Reshaping a minibinder against a STAS/SEC14 domain protein

Our target is a STAS/SEC14 domain-containing protein from Microscilla, possibly just one domain of it: MLQELFNSDFCTISFNKSQQNIQIAWQTPPVAIENQDFKDSLSQLVLVIEAYQPVSLIINAEYFNFTIEPELQEWYQQNIITKYLEANIKKIGIIKPQDFVTGLSMEQMFKAVVSSGKISLSFFNDIDAVNDWLNEQEIAA

We start from this helical, 67-residue binder: QSPEEQFEELMEFVDRILTKVASFDDEDRDYWYEFFRELFEQFSKDNPELYEEFRERFEEKLEEAFR

Structure prediction before any mutation:
Amino acid sequence: MLQELFNSDFCTISFNKSQQNIQIAWQTPPVAIENQDFKDSLSQLVLVIEAYQPVSLIINAEYFNFTIEPELQEWYQQNIITKYLEANIKKIGIIKPQDFVTGLSMEQMFKAVVSSGKISLSFFNDIDAVNDWLNEQEIAA
Amino acid sequence: QSPEEQFEELMEFVDRILTKVASFDDEDRDYWYEFFRELFEQFSKDNPELYEEFRERFEEKLEEAFR
């Protein structure tokens, strides 16, 4: 099922071999997350993506409580989104954060990716909805 | 969380950024102005009529901060 590849105070990163997806799950850390913690965690995600070549990514942001300011959003575009594209990731499913402002900032951060159409990216309320979306079945007519 | 509580959190975020505004050049001020404006559009997108009072308060905050 899921093989945990990385674990820190801020996130876990796991690989699902049968579905060929990587899941990053943000955690509630003992201390407030800072910009460098976010960058370090995503740098680990990039290394895992490069090693495992997933077809899709699940971002479980339910407990992510960190407002992503514009400078960090730009960094994400230049350093992380580019890596998703280079790895040919086709779908990204995001489980919405409980923190409202964090959720708005994430939607804004992903706006360009969504409008480009290069990656299918959507927000969901829970993991079951993401998994249903990743495993969509065509209904025979 | 109620729309009133969500709006309060958004206003608190604006206030946190405004503690740094003295260090902003014109490009930073334009960037943050548009950033917050887009955030409110996302906040109110599903029912703009419901959020009209919040919009007036939010626009006053931004005008005062970035005029």

All structures and binding effects here are computed, and experiments would be needed to confirm them. In the model, the binder's first helix lays Gln6 on target Phe100 and Phe13 on Thr67 and Val101, while Lys20 pairs with Glu69. Its second helix gathers Tyr31, Trp32 and Phe35 around target Pro70, with Leu39 and Gln42 on Leu104 and Phe43 on Phe100. Residues numbered 67 or higher below belong to the target, the rest to the binder. Each mutant is built on and compared with the best design so far, the incumbent.

What happens with arginine in place of Glu38 and leucine in place of Phe43? The pair is expected to hurt. Glu38 grazes target Gln108 and Lys111, and Phe43 rests on Phe100, but the mutant has no reliable modelled position, so we cannot trace the cause.

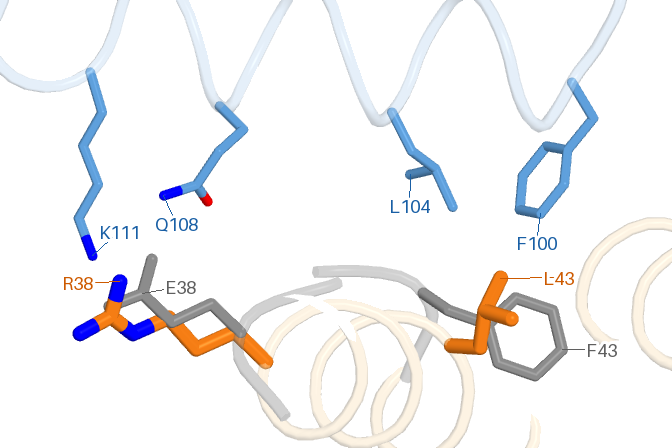
Arginine at 38 and leucine at 43 near target Phe100, Leu104, Gln108 and Lys111, with old side chains gray, new ones orange and target residues blue. These views use one predicted model apiece and draw its polar contacts as dashes; a bond that most other predictions lack is treated as absent in the text.

How about glutamine in place of Glu38, alone? This mutant is predicted to bind much more tightly and becomes the incumbent. Where glutamate only brushes the target, the new residue hydrogen-bonds through its backbone to Gln108. Neighbouring contacts rearrange too, so losing the charge may help by letting the helix settle differently.

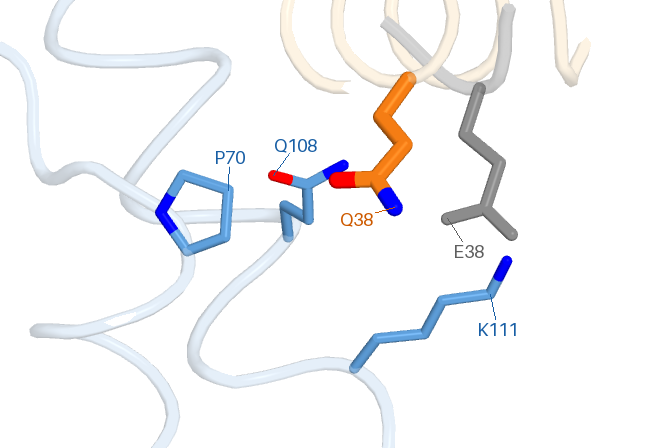
Glutamine at 38 with target Pro70, Gln108 and Lys111.

What of glutamine in place of Glu9, arginine in place of Tyr31, glycine in place of Gln38 and isoleucine in place of Gln42? They come out far ahead in the prediction, and all four are kept. Arg31 still leans on Pro70 and trades a hydrogen bond to Glu69 for salt bridges with target Glu71 and Glu74. Ile42 gives up a hydrogen bond to Glu107 but offers Leu104 a nonpolar partner. Gly38 loses its bond to Gln108 as the backbone of Phe35 gains one, and position 9 stays peripheral. No single mutation can claim the credit.

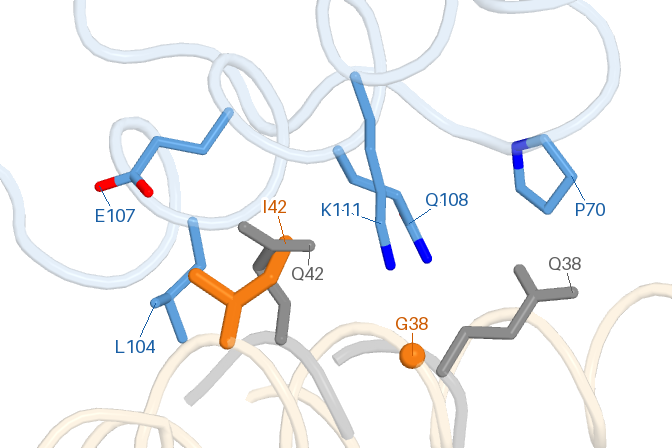
Isoleucine at 42 and glycine at 38 with target Leu104, Glu107 and Gln108.

Suppose we put arginine in place of Lys20 and asparagine in place of Phe43? That is predicted to impair binding badly, although Arg20 gains a salt bridge with target Glu69. Asn43 still touches Phe100 and Leu104, but a polar amide probably pays heavily for shedding water against those oily side chains.

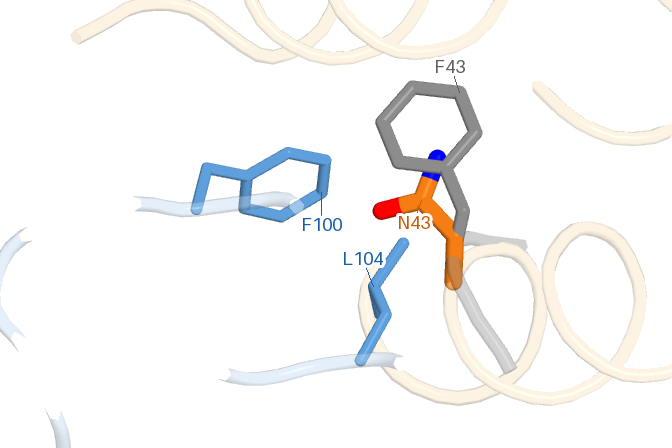
Asparagine at 43 with target Phe100 and Leu104.

And tyrosine in place of Phe35, with lysine in place of Ile42? This mutant falls far behind in the prediction. Tyr35 adds a hydrogen bond to the backbone of target Ile68, and Lys42 pairs with Glu107. However, position 42 leaves Gln108, binder Lys45 loses its own pairing with Glu107, and Asp46 ends up near that like charge. The new salt bridge may simply displace an old one.

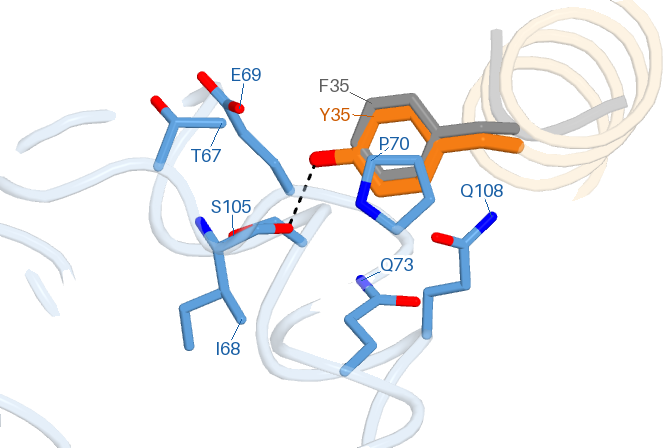
Tyrosine at 35 with target Ile68, Glu69, Pro70, Gln73 and Gln108.

What do glutamine in place of Arg31 and methionine in place of Phe35 do? They are predicted to be harmless, with no gain, so the incumbent stays. Gln31 loses the salt bridges and Met35 the packing against target Gln73 and Gln108, yet both still cover Pro70, which may matter more.

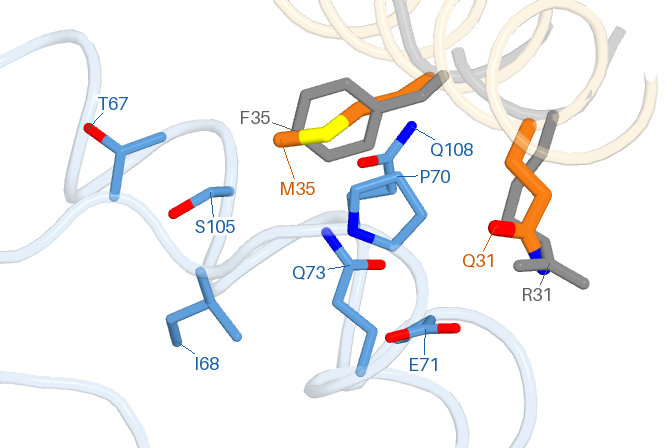
Methionine at 35 and glutamine at 31 with target Pro70, Glu71, Gln73 and Gln108.

What about tyrosine in place of Phe13 and alanine in place of Phe43? The pair is expected to help, and both carry forward. Tyr13 keeps the ring on target Thr67 and Val101 and adds a hydrogen bond to Glu69. Ala43, small but nonpolar, still meets Phe100 and Leu104, so a large ring seems unnecessary there. Either mutation could supply the gain.

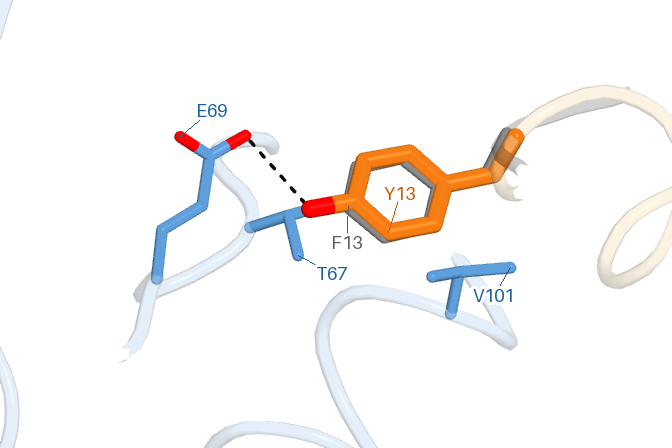
Tyrosine at 13 with target Thr67, Glu69 and Val101.

Now take methionine in place of Phe24, tryptophan in place of Arg31, tyrosine in place of Trp32 and isoleucine in place of Phe40: how do they fare? The mutant is predicted to bind more weakly. Trp31 spreads over target Pro70, Glu71 and Glu74 without arginine's salt bridge to Glu74, while Tyr32 gains a hydrogen bond to Glu69. Positions 24 and 40 make no lasting target contact, though replacing their rings could disturb the binder's own packing.

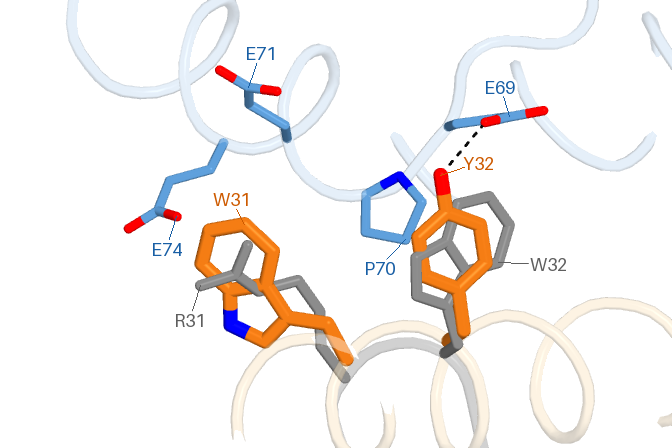
Tryptophan at 31 and tyrosine at 32 with target Glu69, Pro70, Glu71 and Glu74.

What follows from glutamate in place of Gln6, histidine in place of Arg31, arginine in place of Glu41 and glutamate in place of Ala43? Together they are predicted to be very harmful. His31 hardly reaches Pro70 or Glu74, and Arg41 stays off the target. Both new glutamates press on Phe100, and Glu43 on Leu104 too. Charge against this nonpolar patch is a likely cost.

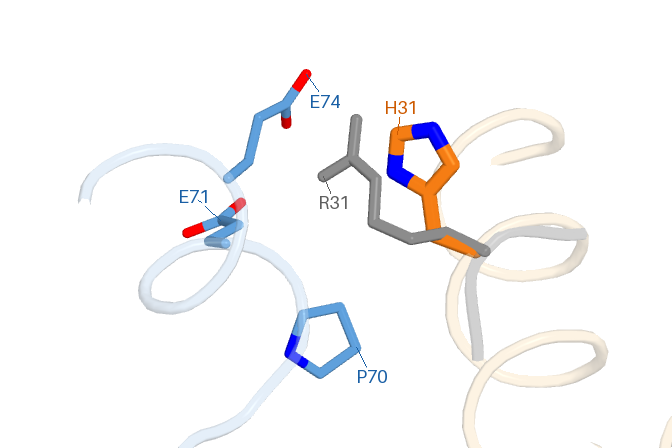
Histidine at 31 with target Pro70, Glu71 and Glu74.

How do alanine in place of Gln1, glutamate in place of Arg31, arginine in place of Glu41 and valine in place of Ala43 compare? They come out behind in the prediction. Val43 keeps alanine's partners, and Ala1 loses only a glancing touch. Repulsion is a plausible reason, since Glu31 now faces target Glu74 and Arg41 lies near Lys111.

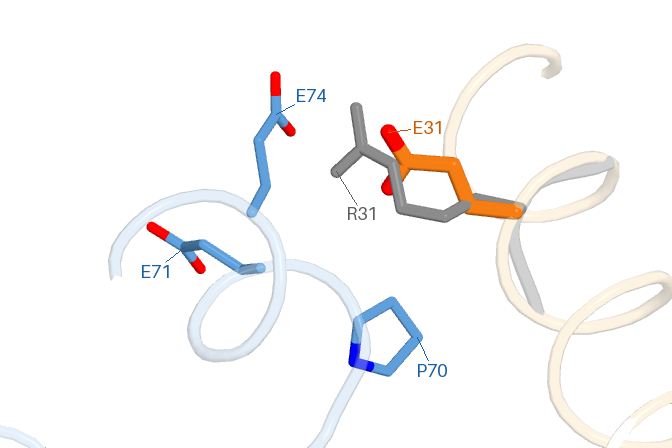
Glutamate at 31 with target Pro70, Glu71 and Glu74.

What if we have phenylalanine in place of Gln1 and asparagine in place of Gln6? Predicted binding is essentially unchanged. Phe1 finds no stable partner, and the shorter amide at 6 still reaches target Phe100.

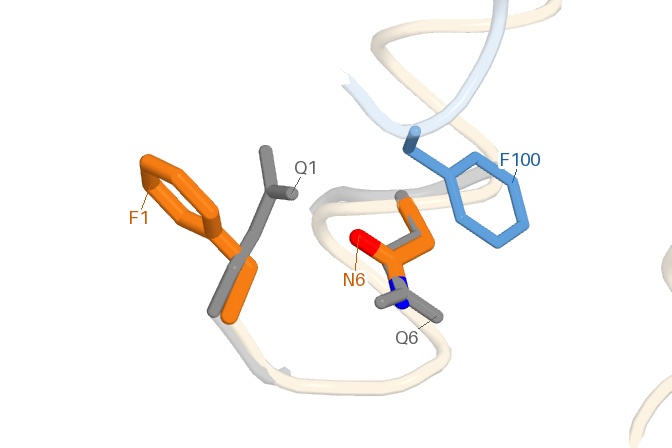
Asparagine at 6 and phenylalanine at 1 with target Phe100.

What comes of serine in place of Ala22, tyrosine in place of Trp32, alanine in place of Arg57 and valine in place of Ala65? The set is expected neither to help nor to hurt. Only position 32 lies on the target, where tyrosine keeps tryptophan's packing on Glu69 and Pro70. It also bonds to Glu69, as does Lys20, but Tyr13 loses its packing there, perhaps an even trade.

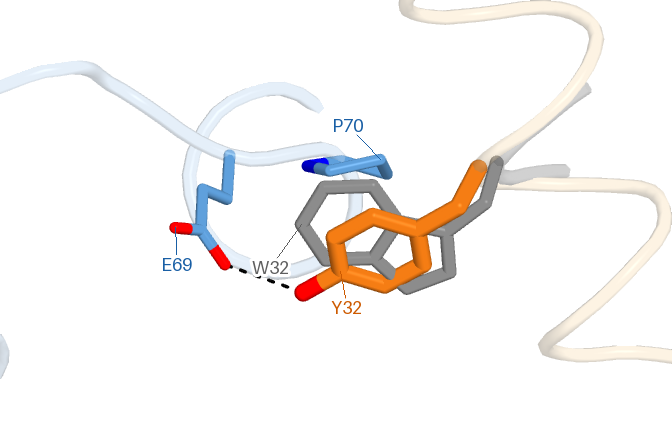
Tyrosine at 32 with target Glu69 and Pro70.

What about arginine in place of Lys20, by itself? It is predicted to be harmless, and neither side chain holds a target contact in this background. That points to Asn43 as the likelier cause of the earlier loss.

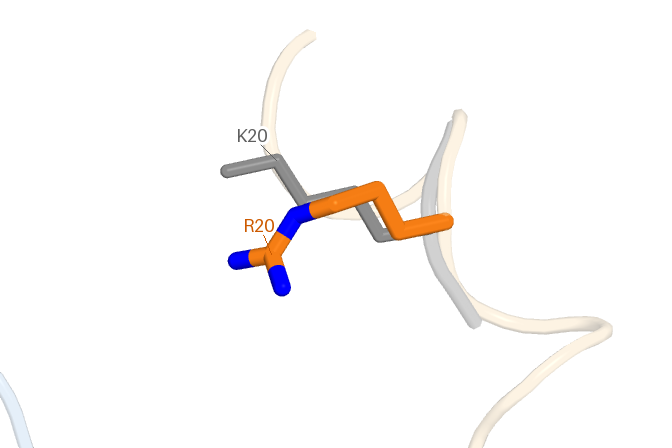
Arginine at 20, with no target residue close enough to be drawn.

And leucine in place of Arg31? It comes out level in the prediction. Leucine keeps target Pro70 covered while letting go of Glu74, so the salt bridge appears dispensable, perhaps because water competes for exposed charges.

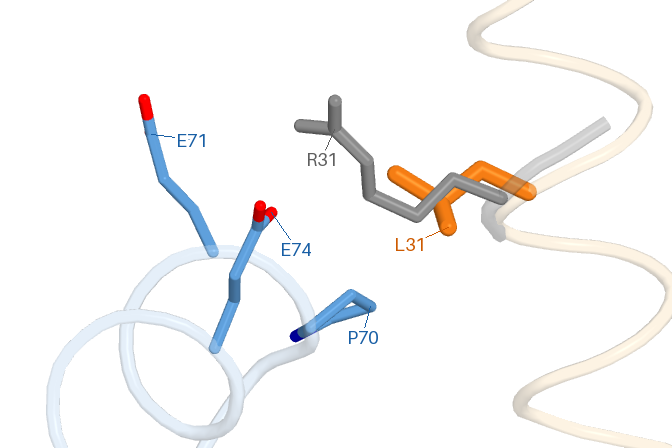
Leucine at 31 with target Pro70, Glu71 and Glu74.

What happens with isoleucine in place of Gln6, aspartate in place of Leu10, leucine in place of Tyr13 and leucine in place of Ile42? The mutant is predicted to bind far more weakly, and the model cannot place it with confidence. We can only guess why: Asp10 puts charge where leucine lay on target Leu104, and Leu13 removes the ring from Thr67 and Val101.

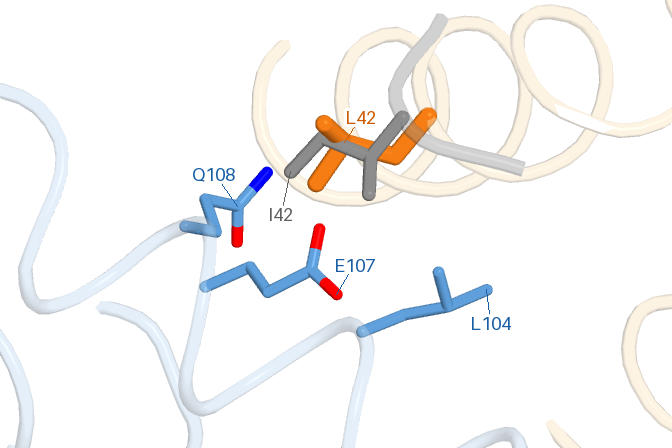
Leucine at 42 with target Leu104, Glu107 and Gln108.

How about phenylalanine in place of Tyr13, tyrosine in place of Trp32, tyrosine in place of Phe35 and leucine in place of Ile42? They leave predicted binding about where it was. Phe13 loses the hydrogen bond to target Glu69 while Tyr32 makes one, Tyr35 bonds to the Ile68 backbone, and Leu42 slips off Leu104 but keeps Glu107 and Gln108. Since Tyr35 is tolerated here, Lys42 looks the likelier culprit in their earlier pairing.

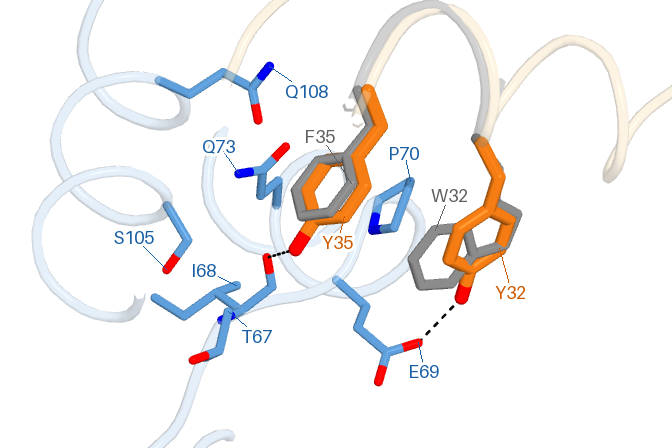
Tyrosines at 35 and 32 with target Ile68, Glu69, Pro70, Gln73 and Gln108.

What do phenylalanine in place of Trp32 and glutamine in place of Leu39 bring? They are expected to hurt greatly, and the binder shifts on the target. Phe32 no longer holds Glu69 or Pro70, and polar Gln39 keeps Leu104 but loses Ser105 and Gln108. Either change may have loosened the second helix.

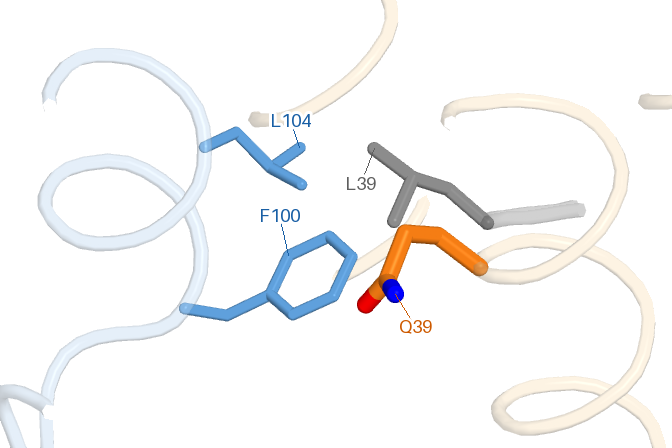
Glutamine at 39 with target Phe100 and Leu104, the old binder overlaid on the new pose.

The best design is therefore the incumbent carrying Gln9, Tyr13, Arg31, Gly38, Ile42 and Ala43, predicted to bind far more tightly than the start, with a confidently modelled interface: QSPEEQFEQLMEYVDRILTKVASFDDEDRDRWYEFFRGLFEIASKDNPELYEEFRERFEEKLEEAFR

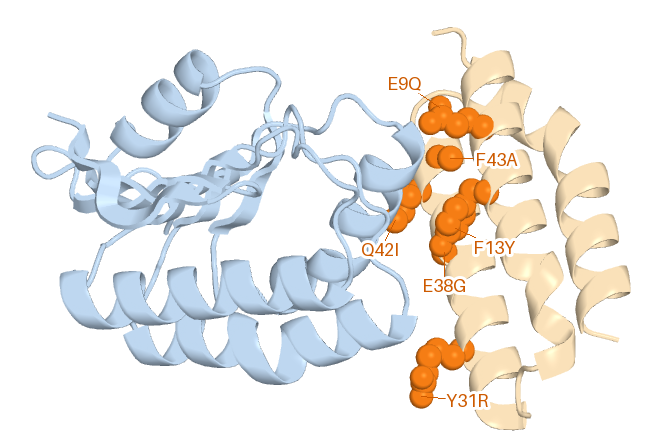
The final complex, target pale blue and binder pale orange, with side chains that differ from the start as orange spheres.

So what does this target want? The predictions favor nonpolar cover for its Phe100 and Leu104, from binder Leu10, Leu39, isoleucine or leucine at 42 and a small alanine at 43. They favor an aromatic ring at 13 over Thr67 and Val101, and tryptophan or tyrosine at 32 beside Glu69 and Pro70. Phenylalanine, tyrosine or methionine at 35 and arginine, leucine or glutamine at 31 complete the cover of Pro70, while uncharged glutamine or glycine suits 38.

Extra salt bridges and hydrogen bonds bring no dependable predicted gain. Though most of the evidence comes from combined mutations, the predictions favor avoiding polar or charged residues at 10, 39 and 43, lysine at 42, and like charges facing target Glu74, Glu107 or Lys111.